User: What does the starting design look like, and how does it sit on its target?

The target, a chalcone isomerase domain-containing protein from an Acidobacteriota bacterium: MFPNLAQGLLAACLLVLAAQAQEPKSASDTVKLSLPDENWSLVLNLPGFSVEKNEVQLDGRRYLFAQNLATGVILSAYLEKVKTPADMAGCQASLEARAKASTSKKMGESIFDLNGMKVLEYLVPEFDGRRVRQKNFFVCIPKEDVFVNIHLLKVAWQLGQEKLFAAILANLRFEENTRASGTP

The starting nanobody: QVQLQESGGGLVQPGGSLRLSCAASGRPTLYYTSGWFRQAPGKGREFVASIDSLFGSTDYTDSVKGRFTISRDNAKNTMYLQMNNLKPEDTATYYCARRNKFLPDDEYDSSAHWGQGTQVTVSS

Modelled complex:
């Protein structure tokens, strides 16, 4: 059981950092993801990131893989269409399954709500007996019949680096696709 | 993004040796594992060997242990597979791949960057 103070402090810090991350963003840093049959796109503002993949994979999911070489932050995302309406309970169950399936030693594991997102966070202190301090956020957003899954990670995690993740999550948004209005 | 190019394949007799190379160019990859995979006709792609960029840890499939050696030359951004005592069952197209070490295993196929492949044929 995680201490209530530690969980509350982390959530409060993320909310404050997200508000501070509402500074103007450059259009050149914008990354859009969509599925062919959906009338909306997920829009991310990723200053300093290089997009390594942004494609629909053979299994039909939209996959994004991006990295920021300067900060060491890695981002991946899936847009995954499901047969039943996506909702927050489905996100909760999905993240609980991910946490249970992980065999890594974990610290600070919690699942919490953030602005219509479900977030699983934890830190992995070691990999193969060596110190790595890998911080993870797994984010699930239900949108119509799609789960939006975002994974943020960074190794060599230090206190105060929450702003690297918070800025991305605070600025994500959905835009409607306009060309499907039936006008040629 | 990283571009991977294999070379060094060819025709060799049983018991012979080949060294495959995988040259990487383009954007660096954070915290990656590099590996070799192979695909024989009519079969799925199978893991052969891997080496990580952070710790130098290696891993091999059982059928190649003691015969194949994976290595890296960081200055040339190139990974190698030394294949000794080759057998007809080693005949396949060999692919190099690179993935981020810390992404979960369920992202491996999605996140991996692949080379184009090089043919190895072991035949009398």
């Amino acid at each position: 059981m995680f201490p209530n103070l530690a969980q509350g402090l982390l959530a409060a810090c993320l909310l404050v950092l997200a508000a501070q991350a509402q500074e103007p963003k450059s259009a050149s840093d914008t990354v859009k993801l969509s599925l062919p049959d959906e009338n909306w796109s997920l829009v991310l503002n990723l200053p300093g990131f290089s997009v390594e993949k942004n494609e629909v994979q053979l299994d039909g999911r939209r996959y994004l893989f991006a990295q920021n070489l300067a900060t060491g932050v890695i981002l991946s995302a899936y847009l995954e269409k499901v047969k039943t309406p996506a909702d927050m309970a489905g996100c909760q169950a999905s993240l609980e399954a991910r946490a249970k399936a992980s065999t890594s030693k974990k610290m600070g594991e919690s699942i919490f709500d953030l602005n219509g997102m479900k977030v699983l966070e934890y830190l992995v202190p070691e990999f193969d007996g060596r110190r790595v301090r890998q911080k993870n956020f797994f984010v699930c957003i239900p949108k119509e019949d799609v789960f939006v899954n975002i994974h943020l990670l960074k190794v060599a995690w230090q206190l105060g680096q929450e702003k690297l993740f918070a800025a991305i999550l605070a600025n994500l948004r959905f835009e409607e696709n306009t060309r499907a209005s039936g006008t040629p | 993004q990283v571009q991977l190019q294999e070379s060094g394949g060819g025709l060799v007799q049983p018991g012979g040796s080949l060294r495959l190379s995988c040259a990487a160019s383009g954007r660096p990859t954070l915290y990656y594992t590099s590996g070799w995979f192979r695909q024989a006709p009519g079969k799925g792609r199978e893991f052969v060997a891997s080496i990580d960029s952070l710790f130098g840890s290696t891993d091999y499939t059982d059928s190649v242990k003691g015969r194949f050696t994976i290595s890296r030359d960081n200055a040339k951004n190139t990974m190698y597979l030394q294949m000794n005592n080759l057998k007809p069952e080693d005949t396949a197209t060999y692919y190099c791949a690179r993935r981020n070490k810390f992404l979960p295993d369920d992202e491996y196929d999605s996140s991996a960057h692949w080379g184009q492949g090089t043919q190895v044929t072991v035949s009398s």

Reply: Every structure and outcome here is computed, not measured. Numbering runs sequentially along each chain, not by an antibody scheme. The binder's CDR3 lies across the target's strands, from Tyr63 and Phe65 to Gln134 and Leu153. CDR1 meets the target around Gln67 and Leu69, while CDR2 reaches its Arg130 loop.

User: The first round puts leucine in place of CDR1's Pro28 and tyrosine in place of CDR3's Pro104. Pro28 touches target Gln67 and Leu69; Pro104 rests on target Phe138 and His151. What happens?

Reply: It is a large predicted loss, with no reliable binding pose. Proline restricts the backbone, so either change may unsettle its loop.

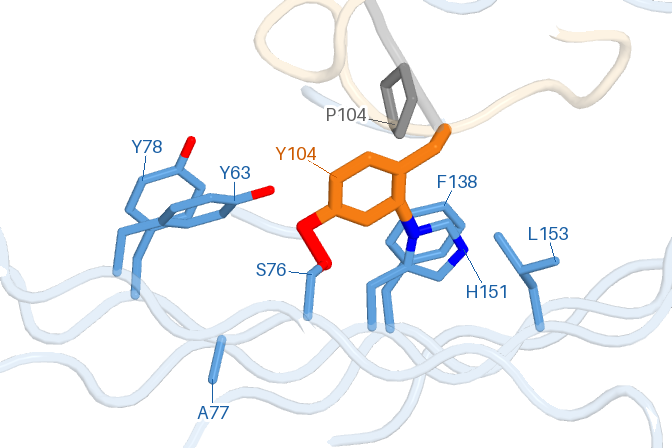
Tyrosine in place of Pro104 near target Phe138 and His151, with old side chains gray, new ones orange and target residues blue. These views use one predicted model apiece and draw its polar contacts as dashes; the description keeps to bonds found in a majority of the models.

User: What about asparagine in place of CDR1's Thr29, which grazes target Gln67, and methionine in place of CDR3's Ser111, which lies against target Tyr63 and Phe65?

Reply: The calculation strongly disfavors the pair and cannot place the binder with confidence. Methionine may crowd the aromatic rings, though it is not tested alone.

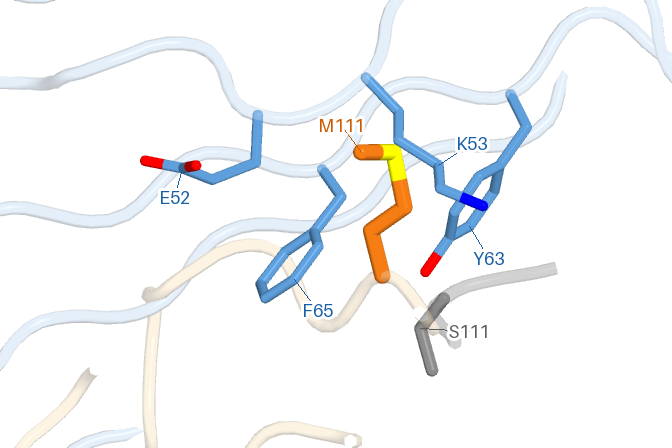
Methionine in place of Ser111, overlaid on the earlier pose near target Tyr63 and Phe65.

User: In CDR3, try phenylalanine in place of Lys101 and leucine in place of Phe102. Both old residues touch target Phe127, and Phe102 also meets Val132, Gln134, Leu153 and Val155.

Reply: That is expected to hurt badly, and no convincing pose emerges. Leucine may fill this largely hydrophobic patch less well than a flat ring.

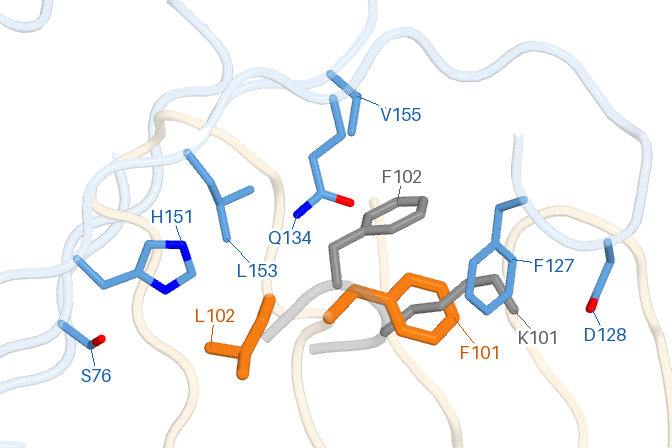
Phenylalanine in place of Lys101 and leucine in place of Phe102, overlaid on the earlier pose near target Phe127 and Leu153.

User: How about alanine in place of Ser110 and asparagine in place of Ser111? Ser110 hydrogen-bonds to target Gln57, Tyr78 and, through backbone, Lys53; Ser111 lies on target Tyr63 and Phe65.

Reply: This is a predicted gain, and it becomes the parent sequence. Ala110 keeps the Lys53 bond and nestles against target Gln57, Tyr63 and Tyr78, while Asn111 adds a hydrogen bond to Tyr63. The serine hydroxyl at 110 seems dispensable, but either change could be responsible.

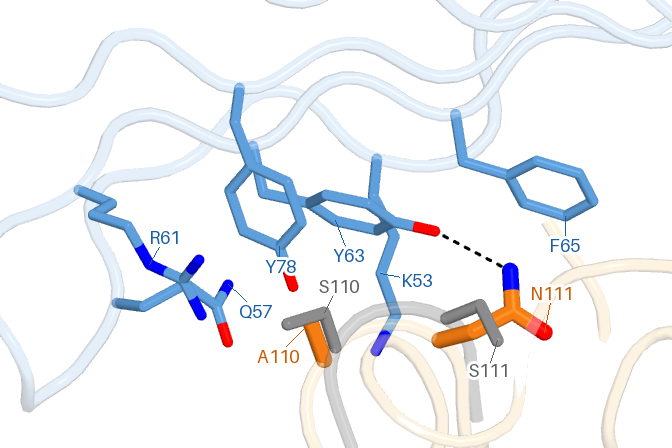
Alanine in place of Ser110 and asparagine in place of Ser111, near target Gln57, Tyr63 and Tyr78.

User: Next come threonine in place of CDR3's Glu107 and histidine in place of Asn111. Both old residues hydrogen-bond to target Tyr63, and Glu107 also to Ser76.

Reply: Binding is less likely, by the model. The pose shifts, with Thr107 bonding to target Ser76, Tyr78 and His151, and His111 touching Lys53 and Phe65. Both bonds to Tyr63 vanish, which may outweigh the additions.

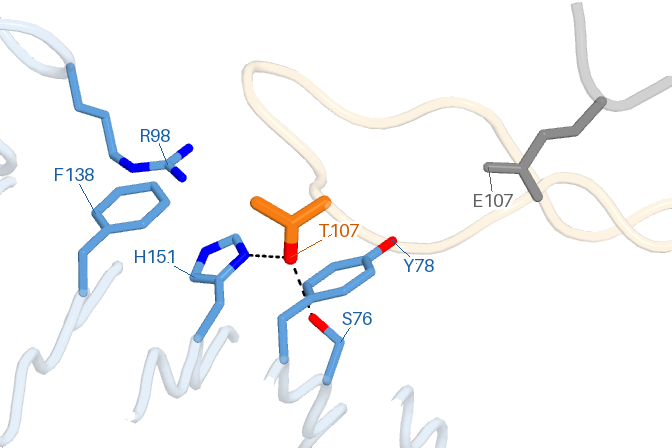
Threonine in place of Glu107 near target Ser76 and His151, with the old binder overlaid on the new pose.

User: And tyrosine in place of Phe102, on the target's Leu153 patch, with leucine in place of Glu107, the partner of target Tyr63 and Ser76?

Reply: These are predicted to diminish binding sharply, leaving no dependable pose. Leucine cannot make glutamate's side-chain hydrogen bonds, and tyrosine's hydroxyl may suit the hydrophobic patch poorly.

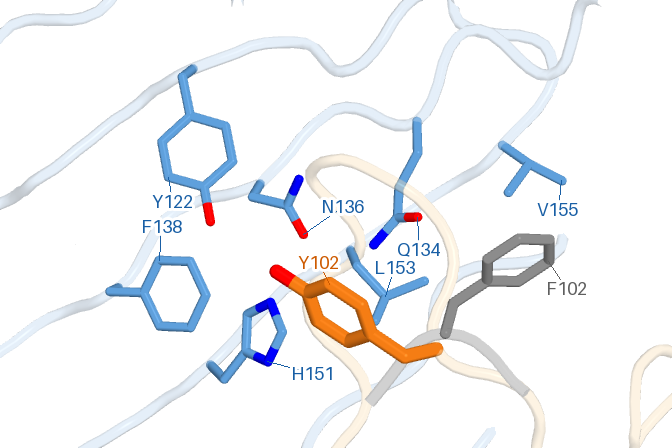
Tyrosine in place of Phe102, overlaid on the earlier pose near target Gln134, Leu153 and Val155.

User: Suppose tyrosine in place of Phe102 comes with isoleucine in place of Lys101, which leans on target Phe127.

Reply: The predicted loss is large. Ile101 makes no lasting contact, and Tyr102 touches only target Phe127, giving up Val132, Gln134, Leu153 and Val155. That suggests the patch does not accommodate the hydroxyl.

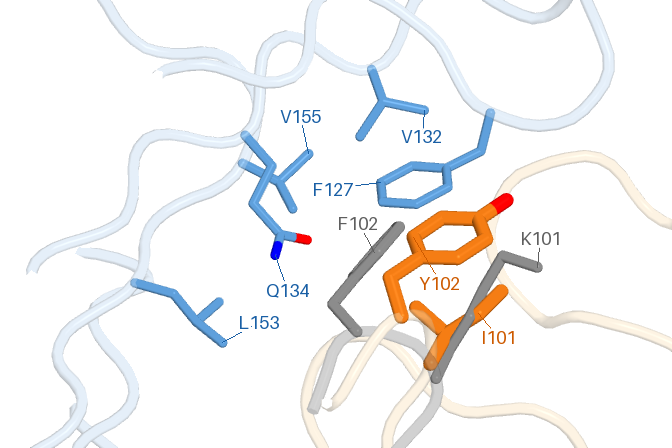
Isoleucine in place of Lys101 and tyrosine in place of Phe102, with target Phe127, Val132 and Leu153.

User: What of arginine in place of CDR1's Leu30 and glutamate in place of CDR2's Phe55? Leu30 sits among target Gln67, Leu69, Gly72 and Ile74; Phe55 covers target Phe127, Arg130 and Val132.

Reply: The calculation disfavors them. In a shifted pose, Arg30 only bonds to the target's Leu69 backbone, and Glu55 only touches Arg130. Charged side chains probably sacrifice useful nonpolar packing.

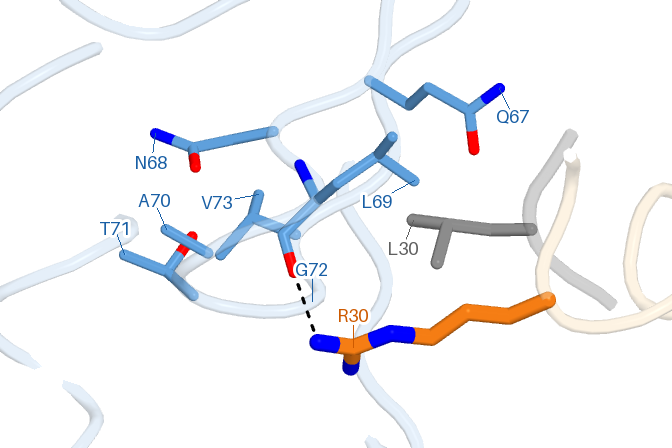
Arginine in place of Leu30, near target Gln67, Leu69 and Gly72.

User: Back in CDR3, consider phenylalanine in place of Tyr108, which has no steady partner, and aspartate in place of Ala110, tucked against target Gln57, Tyr63 and Tyr78.

Reply: The variant is far less likely to bind, by the model. It docks differently, with Phe108 on target Phe65 and Asp110 out of contact. A charge may be hard to bury in alanine's niche.

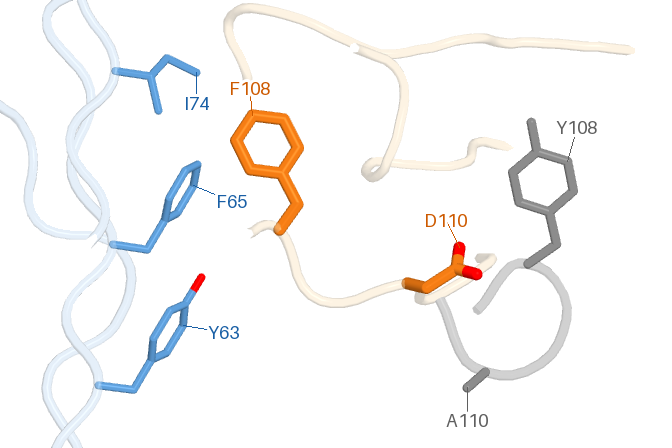
Phenylalanine in place of Tyr108 and aspartate in place of Ala110, with target Tyr63 and Phe65 and the old binder overlaid on the new pose.

User: How does phenylalanine in place of Leu30, beside target Gln67 and Ile74, fare with glutamine in place of CDR3's Asp109, which brushes target Gln57?

Reply: The combination is expected to hurt. Gln109 stays peripheral and Phe30 keeps most of leucine's contacts, but binder Pro28 and Tyr31 lose their packing on target Leu69 and Ile74. The larger ring may displace its neighbors.

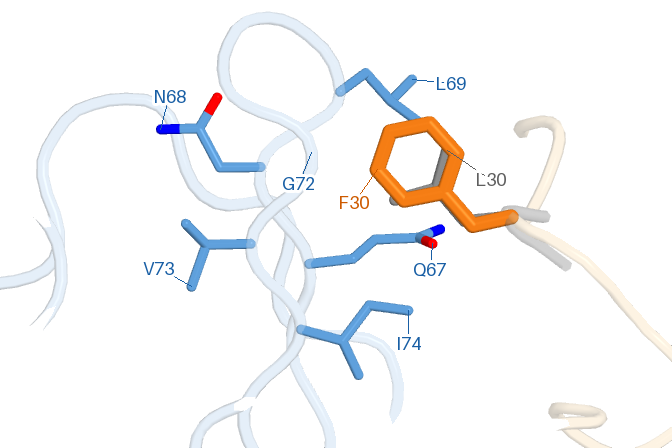
Phenylalanine in place of Leu30, near target Gln67, Leu69 and Ile74.

User: Now serine in place of Thr29, at the edge of target Gln67, and leucine in place of Lys101, against target Phe127?

Reply: Together they are predicted to boost binding, and both enter the parent sequence. Ser29 only skims the target, and Leu101 has no steady contact. Binder Asp106 gains a backbone hydrogen bond with target Tyr78, while binder Arg27 loses its salt bridge to target Glu52. These contacts do not clearly explain the result.

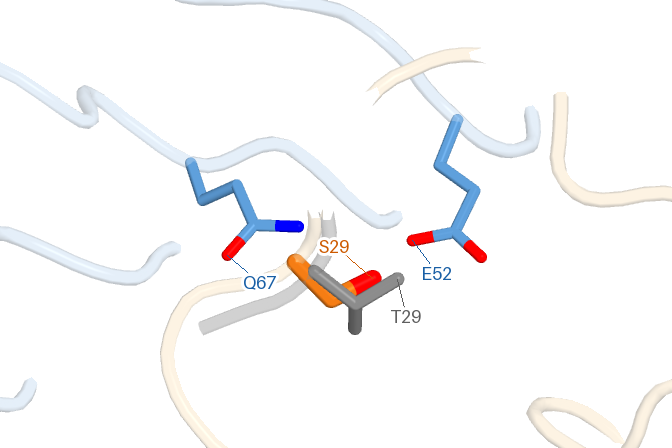
Serine in place of Thr29, near target Glu52 and Gln67.

User: What about methionine in place of CDR1's Ser34 and phenylalanine in place of Tyr108? Neither old residue holds a target contact.

Reply: The calculation favors this pair, so the parent sequence takes both. Neither new residue engages the target, but binder Ser29 now hydrogen-bonds to target Gln67, while binder Pro104 leaves target Phe138. The effect may be indirect, through packing within the nanobody.

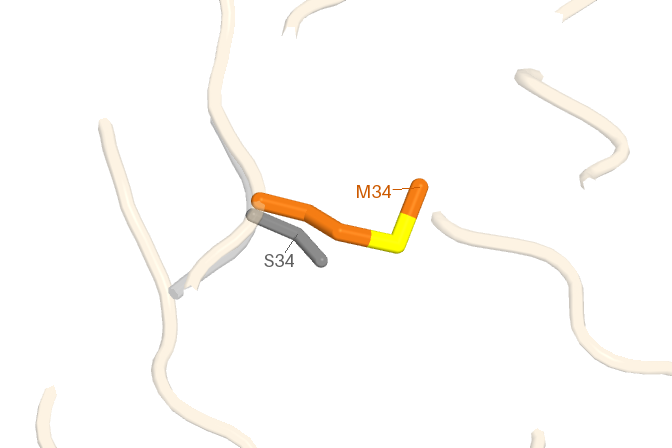
Methionine in place of Ser34, with no target residue close enough to draw.

User: Take leucine in place of Ser29 and serine in place of Asn111. The old residues hydrogen-bond to target Gln67 and Tyr63, respectively.

Reply: A large predicted loss follows. Leu29 packs against target Glu52 and Phe65, and Ser111 touches Tyr63 without bonding. Binder Asn100 and His113 also lose their bonds to target Glu52, so leucine may be intruding on a polar network.

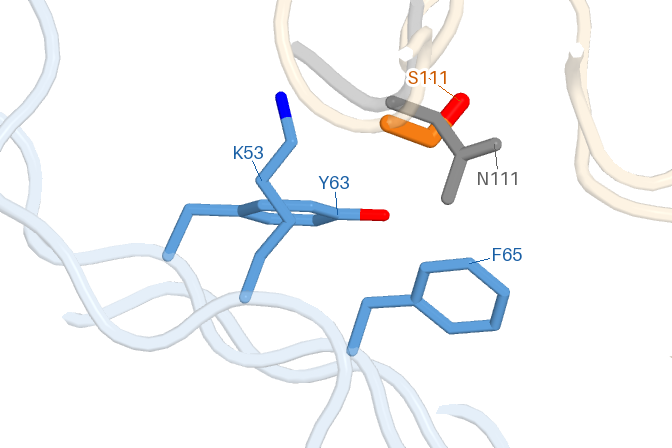
Serine in place of Asn111, near target Lys53, Tyr63 and Phe65.

User: And serine in place of both Ala110, against target Gln57 and Tyr63, and Asn111, bonded to that tyrosine?

Reply: Restoring the starting serines is expected to hurt greatly. Ser110 regains hydrogen bonds to target Gln57 and Tyr78, but Ser111 makes none to Tyr63, and binder Asn100 loses target Glu52. Both rounds that restore Ser111 lose these two bonds, hinting that asparagine helps organize the loop.

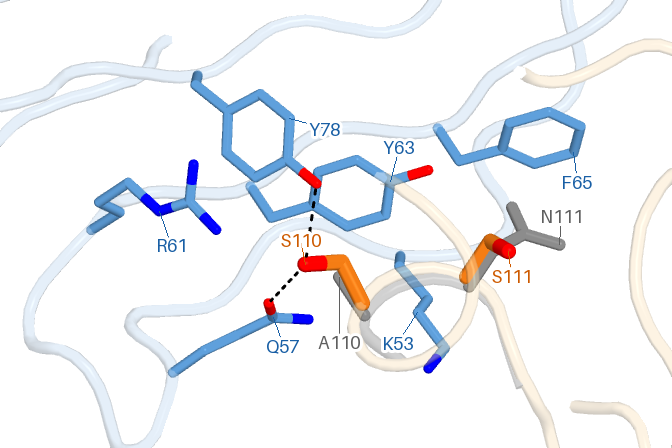
Serine in place of Ala110 and Asn111, near target Gln57, Tyr63 and Tyr78.

User: What happens with leucine in place of Pro28, on target Leu69, and arginine in place of Phe55, on target Arg130 and Val132?

Reply: The model makes binding less likely. The pose shifts, Leu28 loses contact, and binder Ser29 and Leu30 release target Gln67. Arg55 bonds to the target's Asp128 backbone but leaves Val132. As with glutamate here, a charge seems a poor trade for the ring.

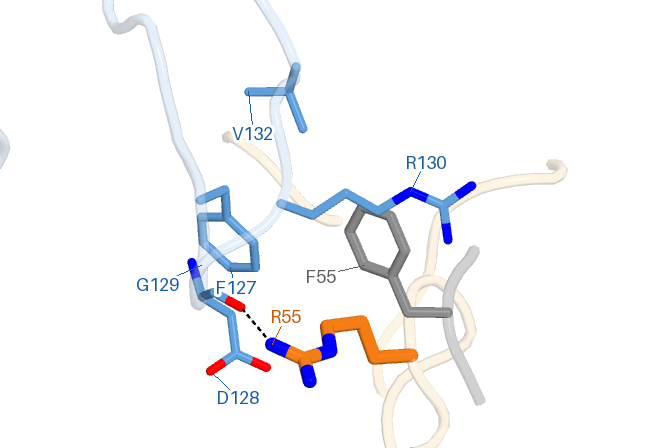
Arginine in place of Phe55, near target Asp128, Arg130 and Val132.

User: Then there is asparagine in place of CDR3's Leu103, which packs against target Phe65, and valine in place of Ala110, beside target Gln57 and Tyr63.

Reply: The calculation heavily disfavors this and finds no trustworthy pose. Asparagine may spoil a hydrophobic contact, or branched valine may overfill a small space.

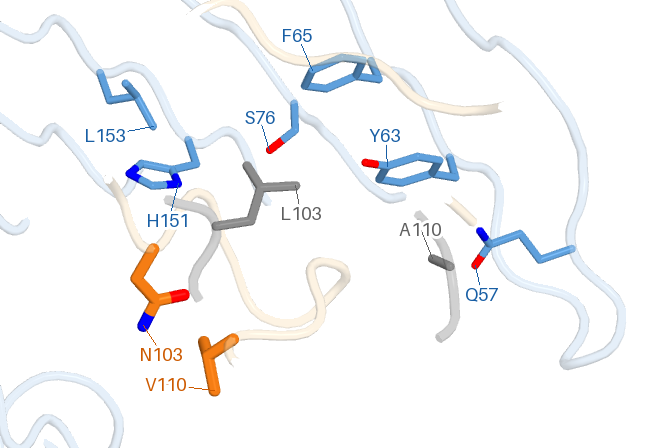
Asparagine in place of Leu103 and valine in place of Ala110, with target Gln57, Tyr63 and Phe65.

User: How about valine in place of Ser29 and phenylalanine in place of Leu30? Both old residues bond to target Gln67, and Leu30 also packs on Leu69, Gly72 and Ile74.

Reply: They are predicted to diminish binding greatly. Val29 only grazes the target, Phe30 loses steady contact, and binder Pro28 and Tyr31 again slip off target Leu69 and Ile74. The extra bulk probably unseats CDR1.

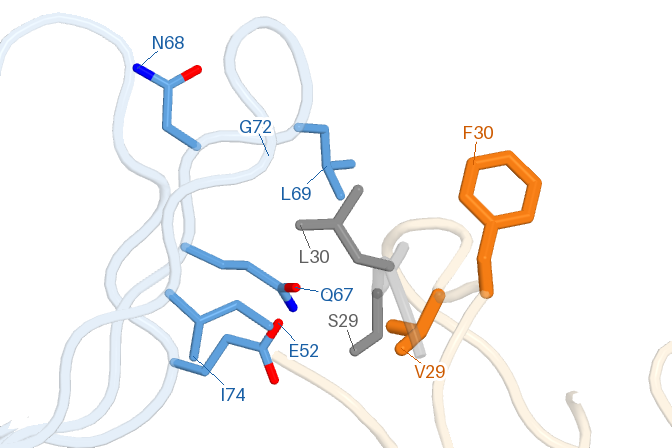
Valine in place of Ser29 and phenylalanine in place of Leu30, near target Gln67, Leu69 and Ile74.

User: Which design comes out best, and what does this target want?

Reply: The best is the parent sequence carrying Ser29, Met34, Leu101, Phe108, Ala110 and Asn111, a large predicted gain over the start with a confidently modelled interface.

Its sequence: QVQLQESGGGLVQPGGSLRLSCAASGRPSLYYTMGWFRQAPGKGREFVASIDSLFGSTDYTDSVKGRFTISRDNAKNTMYLQMNNLKPEDTATYYCARRNLFLPDDEFDANAHWGQGTQVTVSS

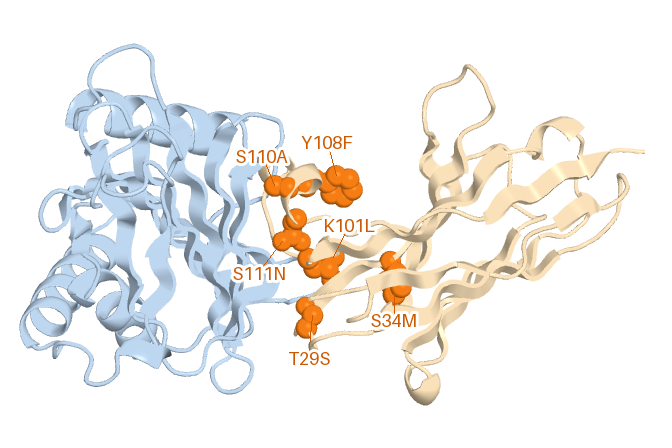
The final complex, with the target pale blue, the binder pale orange and side chains that differ from the start as orange spheres.

Because the changes come in pairs, preferences at single positions are inferences. The predictions favor hydrophobic anchors on the binder: Phe102 on target Val132, Leu153 and Val155, Leu103 on Phe65, Leu30 by Leu69 and Ile74, and Phe55 by Arg130 and Val132. They also favor well-placed polar partners, with binder Glu107 and Asn111 bonding to target Tyr63 and Ser29 to Gln67. Small alanine suits position 110, and the prolines at 28 and 104 look worth keeping. The predictions disfavor variants with charges at binder positions 30, 55 or 110, extra bulk at 29, 30 or 110, or leucine or tyrosine at 102.